Minibinder substitutions against a bacterial DUF2203 domain-containing protein

Target sequence: MSDEPEDTLEADGELPGRRLYTVAGANALIPHLGRVFDRLDAGRVQIQELVEELASLGVQIGHAVPPPLAADPEVRPLLEVLFEVNEELREVLSELSELGVEIKGLDGLVDVRSRYEGRIVYLCWRRGEPAFTHWHELEAGFPGRAPILEADDFEGTLLV

Starting binder: SKEEEERLKKSPRDFAKILENFKDSPAAREIMKEIEEALKGGWTLEQLYALTIRANMVLLEISR

Predicted structure:
């Protein structure tokens, strides 16, 4: 459903991660972002528990680990679940990347790109905030973030 | 098989894209270097399986 800014955003061979958001478009992501962070929290616990159980059976996730089909019968189901959880988390994070959503901070900082005064900037959101209320220059990061004073000044990709 | 090897390389590649946002973390830099080495080839399936799990674990820890 995505489409292009000046360039093609939707084409695989074009510039991935260059989707531009209006403030309203960014705000529309928030319920999904919340679910992603909830899944990441749950996934962290799931993986930690699986790694601990594998360790109790003598299997360390080090430089190598047996593929599930090659593992001993008591280890195999744990590796199968571990890889299944790993793939699910990869898919969730890959989807965000394809939408141009950048996870930037350990406390749930998220940036998406927008256009402001003719240049590309970040709209910035922290997990728990009800809306994207701040922006910053690409090079400025969180310390340089400023309030969004007029949402309509921030331009996104035109939908056709 | 080659198909399985290429499939297993997709996952570390995807995690590396996200990890670029955390370049000031030594753990992120270290795992990204390993991913670069693995993508050059010569890693066993056992190593690729371990790598994709370790990459995810690093990301989950530093993104907490």
């Amino acid at each position: 459903m995505s489409d292009e800014p000046e360039d093609t955003l939707e084409a695989d061979g074009e510039l991935p991660g260059r989707r531009l958001y209006t403030v309203a478009g960014a705000n529309a992501l928030i319920p999904h972002l919340g679910r992603v962070f909830d899944r990441l929290d749950a996934g962290r616990v799931q993986i930690q528990e699986l790694v601990e159980e594998l360790a109790s059976l003598g299997v360390q996730i080090g430089h190598a680990v047996p593929p599930p089909l090659a593992a001993d019968p008591e280890v195999r189901p744990l590796l199968e679940v571990l890889f299944e959880v790993n793939e699910e988390l990869r898919e969730v994070l890959s989807e965000l990347s394809e939408l141009g959503v950048e996870i930037k901070g350990l406390d749930g900082l998220v940036d998406v790109r927008s256009r402001y005064e003719g240049r590309i900037v970040y709209l910035c959101w922290r997990r728990g905030e009800p809306a994207f209320t701040h922006w910053h220059e690409l090079e400025a990061g969180f310390p340089g973030r400023a309030p969004i004073l007029e949402a309509d000044d921030f331009e996104g990709t035109l939908l056709v | 098989s080659k198909e399985e090897e290429e499939r297993l390389k997709k996952s570390p590649r995807d995690f590396a894209k996200i990890l670029e946002n955390f370049k000031d973390s030594p753990a992120a830099r270290e795992i990204m270097k390993e991913i670069e080495e693995a993508l050059k080839g010569g890693w066993t399936l056992e190593q690729l399986y371990a790598l994709t799990i370790r990459a995810n674990m690093v990301l989950l820890e530093i993104s907490r």

All structures here are computed, and each substitution's effect is inferred from the modelled interface rather than measured.

1. The S11L/E61A mutant scores below its parent, the starting binder. Ser11 only grazes the target, whereas Leu11 lies against target Glu87 and Arg90, and Ala61 brushes target Leu106. Binder Asp14 stops packing on Arg90, so leucine may crowd a charged patch better suited to polar groups.

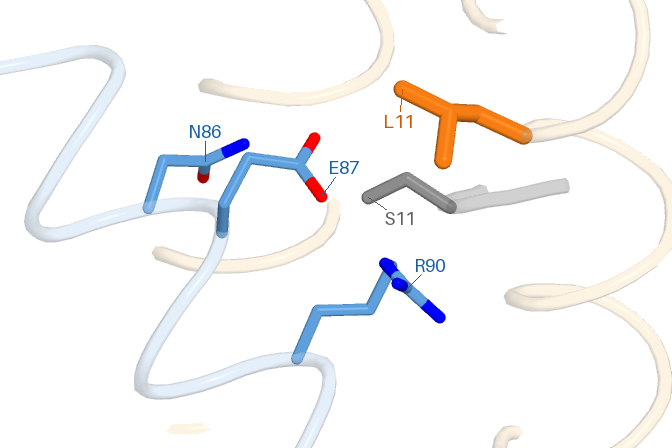
S11L beside target Asn86, Glu87 and Arg90, with the old side chain gray, the new one orange and target residues blue. Here and below, any dashes link polar atoms that lie close in one sampled model; only those that persist from model to model count as bonds in the text.

2. Q47E with N56M is predicted to improve binding, and this mutant becomes the parent. Asn56 touches only target Asn86, with a hydrogen bond. Met56 gives up that bond but also reaches Leu89, Arg90 and Leu93, plausibly covering exposed hydrophobic surface. Binder position 47 stays at the margin, near target His63 and Ala64.

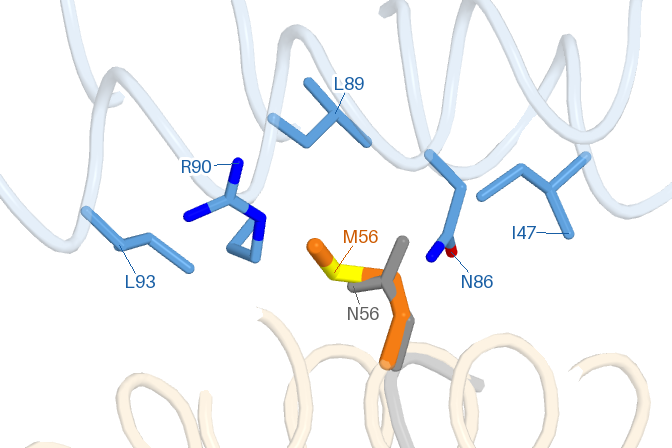
N56M among target Asn86, Leu89, Arg90 and Leu93.

3. Predicted affinity falls with F22Y and L59P. Phe22 rests on target Ile103 and Lys104, but Tyr22 keeps only Ile103, and binder Asn21 also loses Lys104. Pro59 retains the leucine's contact with target Leu93, although a proline this far into the third helix may distort it.

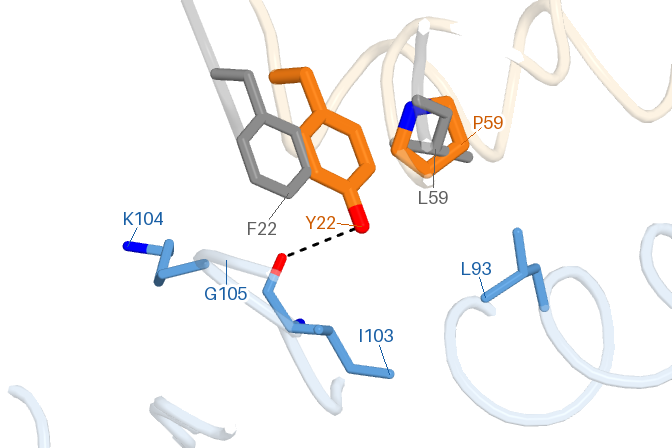
F22Y and L59P with target Leu93, Ile103 and Lys104.

4. Together, S11A, F15Q and T52W are predicted to be strongly deleterious, leaving no reliable bound arrangement. In the parent, Ser11 skims target Arg90, Phe15 packs against it, and Thr52 hydrogen-bonds to target Asn86. Tryptophan may be too large there, or glutamine a poor replacement for the ring.

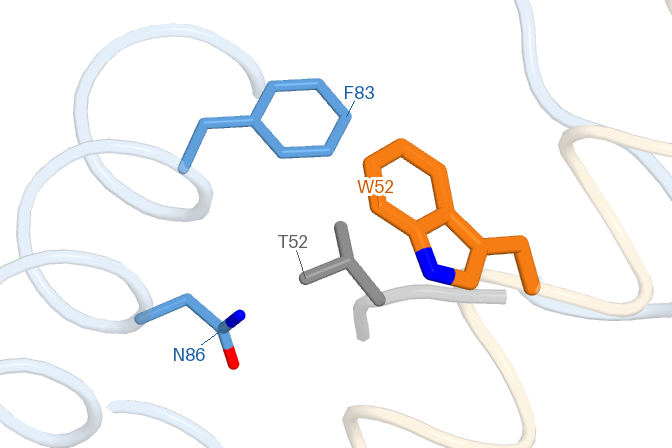
T52W overlaid on the parent's pose, near target Phe83 and Asn86.

5. The E47I/L60D mutant scores far below the parent and cannot be placed confidently. Binder Glu47 is peripheral, but Leu60 sits against target Leu40, Arg44 and Leu89. Burying a short carboxylate among those leucines would probably be costly, even with an arginine nearby.

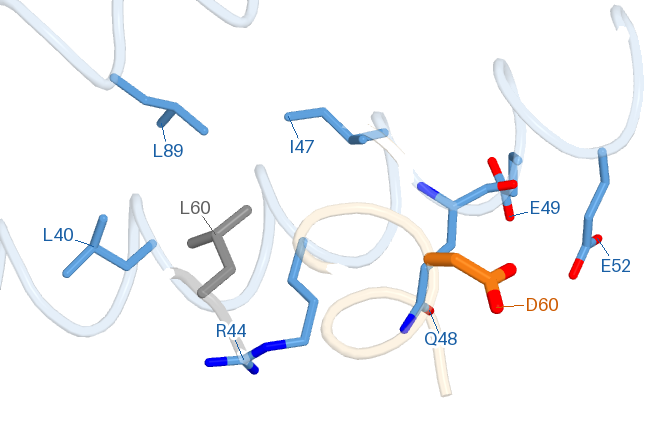
L60D overlaid on the parent's pose, near target Leu40, Arg44 and Leu89.

6. E46R plus M56E is predicted to impair binding severely, and the docking becomes uncertain. The parent's Glu46 lies along target Val65 and Pro67, with a main-chain hydrogen bond to Val65. Arginine reverses its charge, while Glu56 would bring a charge to target Leu89 and Leu93, which methionine had covered.

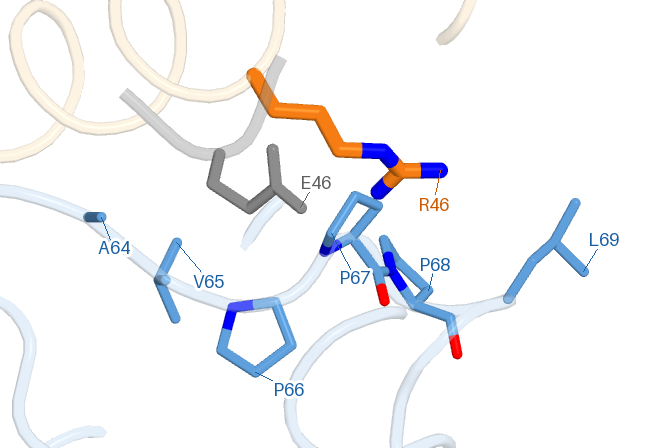
E46R overlaid on the parent's pose, beside target Val65, Pro66 and Pro67.

7. With F15Y and I62S, predicted affinity is much lower and no dependable complex emerges. The parent's Phe15 packs on target Arg90, and its Ile62 makes a backbone hydrogen bond to target Leu106. Tyrosine keeps the ring and serine could keep that bond, so the contacts do not explain the drop.

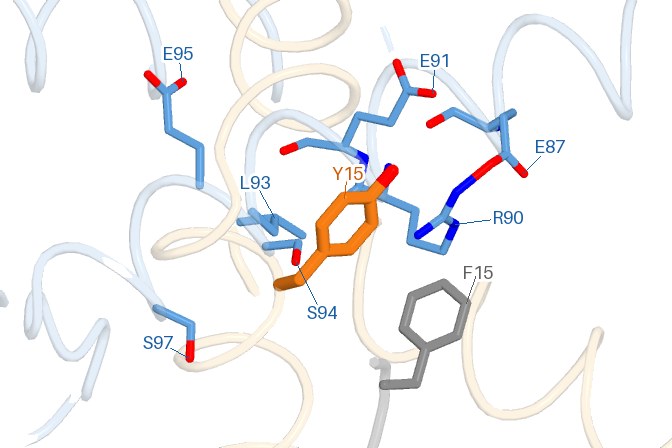
F15Y overlaid on the parent's pose, near target Arg90, Leu93 and Ser94.

8. The pair I53L and R64T is predicted to be deleterious. Ile53 fits among target Ile61, Leu82, Phe83 and Asn86; leucine, which branches farther from the backbone, misses Phe83. Binder Met56 also loses target Leu93. Thr64 relieves a like-charge pairing with target Arg44, but gives up packing there and a backbone bond to Asp107.

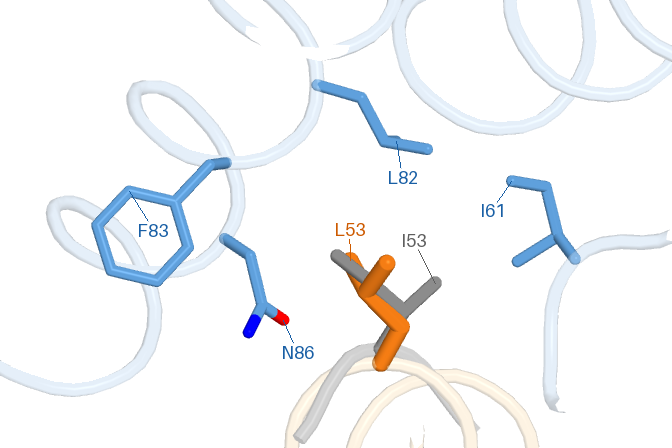
I53L among target Ile61, Leu82, Phe83 and Asn86.

9. Predicted affinity rises with M32L, T52P and L60F, and all three are carried forward. Phe60 keeps the leucine's contacts with target Arg44 and Leu89, trades Leu40 for Gly43 and Leu106, and hydrogen-bonds to Arg44 through its backbone. The larger ring may fill this site better, and binder Phe22 now reaches Leu106 too. Pro52 loses threonine's side-chain bond to target Asn86 but keeps the backbone one. Position 32 makes no lasting contact.

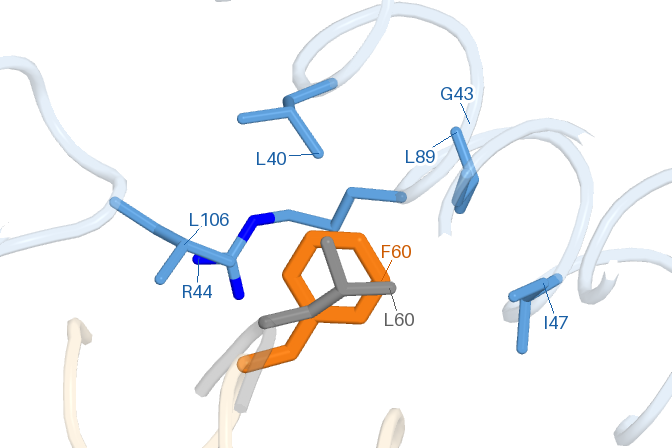
L60F with target Leu40, Gly43, Arg44, Leu89 and Leu106.

10. The Y49F/R54M mutant scores far below the new parent, with no trustworthy placement on the target. In the parent, Tyr49 packs on target Pro67, Pro68 and Phe83, and Arg54 on His63. The substitutions remove a hydroxyl and a charge, but neither residue shows a polar contact that would account for the loss.

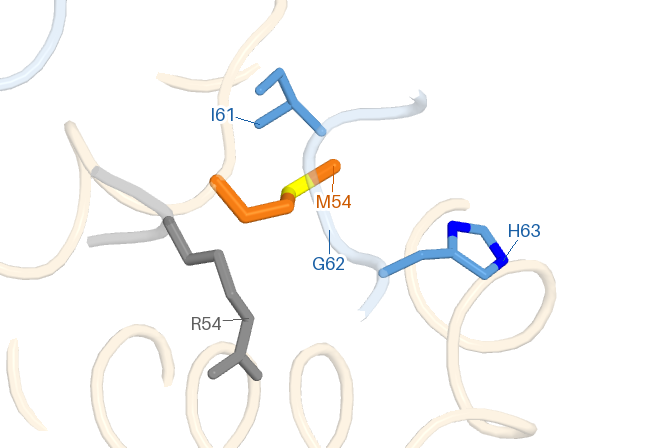
R54M near target Ile61, Gly62 and His63.

11. Combining E34R with Y49A is predicted to impair binding greatly. Binder position 34 just brushes target His63 either way. Ala49, however, loses all of the tyrosine's packing on target Pro67, Pro68 and Phe83, and binder Glu46 detaches from target Val65. The ring probably anchors the binder against this proline-rich stretch.

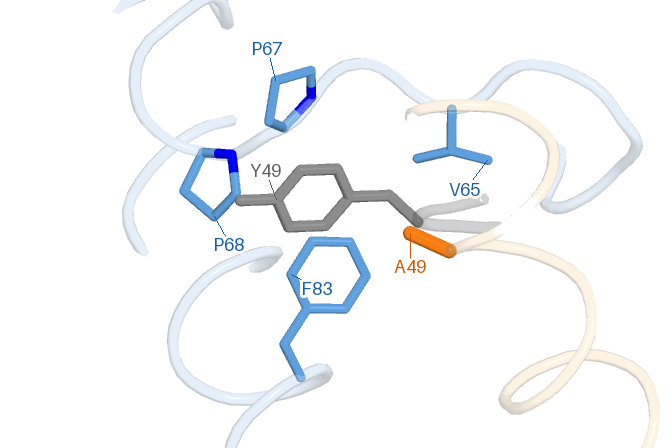
Y49A with target Val65, Pro67, Pro68 and Phe83.

12. Predicted affinity falls steeply with I18V and M56K, and the binder finds no convincing position. The parent's Ile18 and Met56 both touch target Leu93. Valine shortens one contact, while lysine would put a charge beside target Leu89 and Leu93. As with Glu56, charge seems poorly suited here, though neither is tested alone.

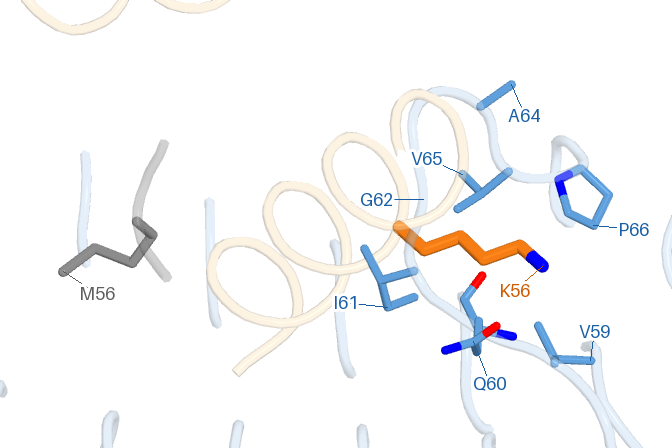
M56K overlaid on the parent's pose, with target residues including Ile61, Gly62, Ala64 and Val65.

13. P12L with I53V is predicted to be beneficial, giving the next parent. Val53 keeps all of isoleucine's partners, target Ile61, Leu82, Phe83 and Asn86; given the Leu53 result, branching close to the backbone may matter more than size. Position 12 has no stable target contact, but replacing proline could regularize the first helix. Binder Ser11 now hydrogen-bonds to target Arg90, and Leu45 reaches target Pro67.

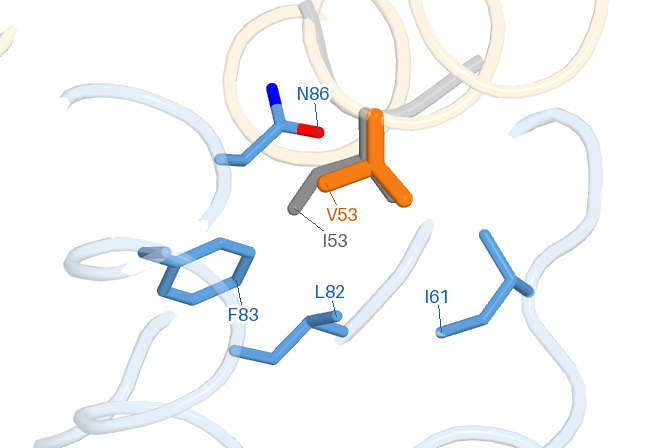
I53V among target Ile61, Leu82, Phe83 and Asn86.

14. Predicted affinity is far lower with F15S, E46V and E47I. Ser15 hardly reaches target Arg90, where phenylalanine packed. Val46 touches target Ala70 instead of Ala64, Val65 and Pro67, losing the backbone bond, and Ile47 has no steady partner. New salt bridges from binder Glu4 and Arg7 to target Arg76 and Glu84 suggest that the binder has shifted.

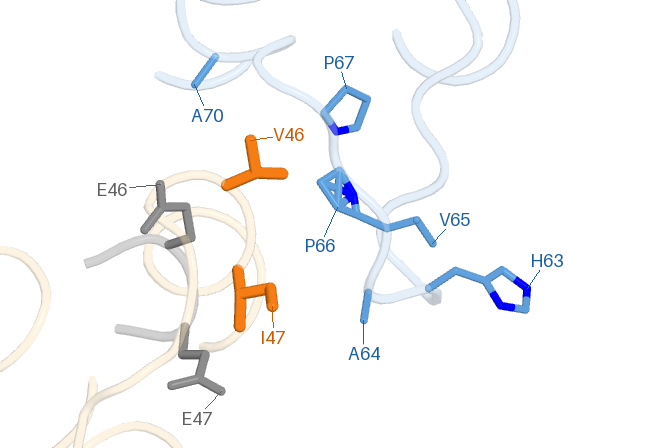
E46V and E47I beside target His63, Ala64, Val65, Pro67 and Ala70.

15. S11E with D14E is predicted to be neutral, so the parent stays. Glu11 replaces serine's hydrogen bonds to target Glu87 and Arg90 with a salt bridge to Arg90, but sits near Glu87's like charge. Glu14 still packs on Arg90 but loses aspartate's salt bridge. The gains and losses appear to cancel.

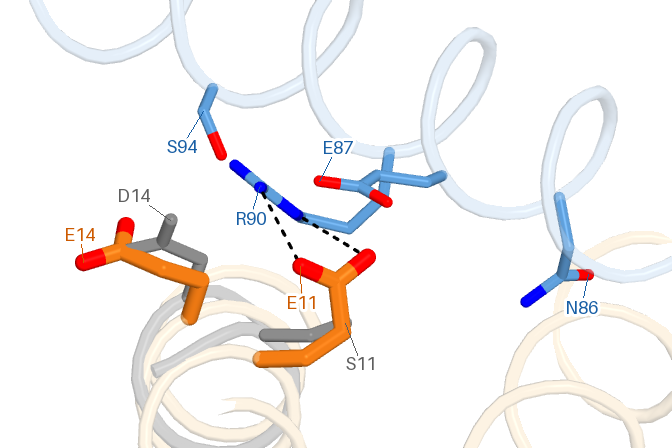
S11E and D14E near target Glu87, Arg90 and Ser94.

16. The D14E/N21D/R54A mutant scores well below the parent. Glu14 exchanges the salt bridge with target Arg90 for a hydrogen bond to Ser94. Asn21 packs on target Glu102 and Lys104, whereas Asp21 faces Glu102 with a like charge. Ala54 loses target His63, and binder Glu46 parts from Val65. Since D14E also occurs in the neutral mutant, the other two substitutions are likelier causes.

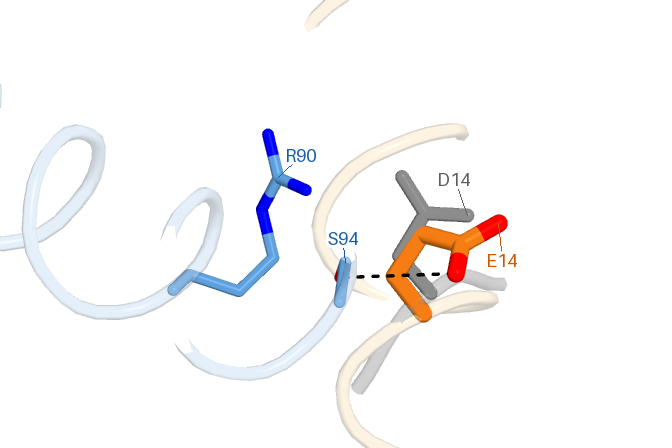
D14E with target Arg90 and Ser94.

The best design is mutant 13, which carries P12L, M32L, Q47E, T52P, I53V, N56M and L60F and has a much higher predicted affinity than the starting binder.

Final binder: SKEEEERLKKSLRDFAKILENFKDSPAAREILKEIEEALKGGWTLEELYALPVRAMMVLFEISR

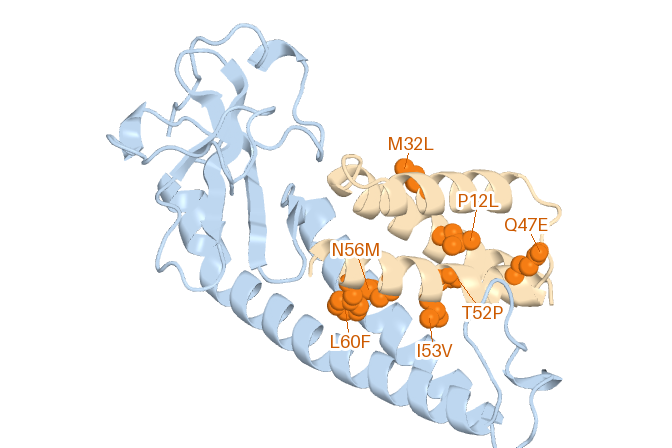
The final complex, with the target pale blue, the binder pale orange and side chains that differ from the start as orange spheres.

The predictions favor a largely hydrophobic face on the binder's third helix, although no substitution is tested alone. That face has tyrosine at 49 against target Pro67, Pro68 and Phe83, and a beta-branched residue such as valine at 53 between Ile61, Leu82 and Phe83. Methionine at 56 covers target Leu89 and Leu93, and phenylalanine at 60 lies against Arg44, Leu89 and Leu106. Binder Glu46 and Arg54 are best retained along the target loop from His63 to Pro67.

On the first helix, the predictions favor Phe15 and an acidic side chain at 11 or 14 beside target Arg90, Ile18 on target Leu93, and Phe22 against target Ile103, Lys104 and Leu106. They argue against charge at binder positions 56 and 60, a small residue at 49, tryptophan at 52, proline at 59, and an acid at 21 facing target Glu102.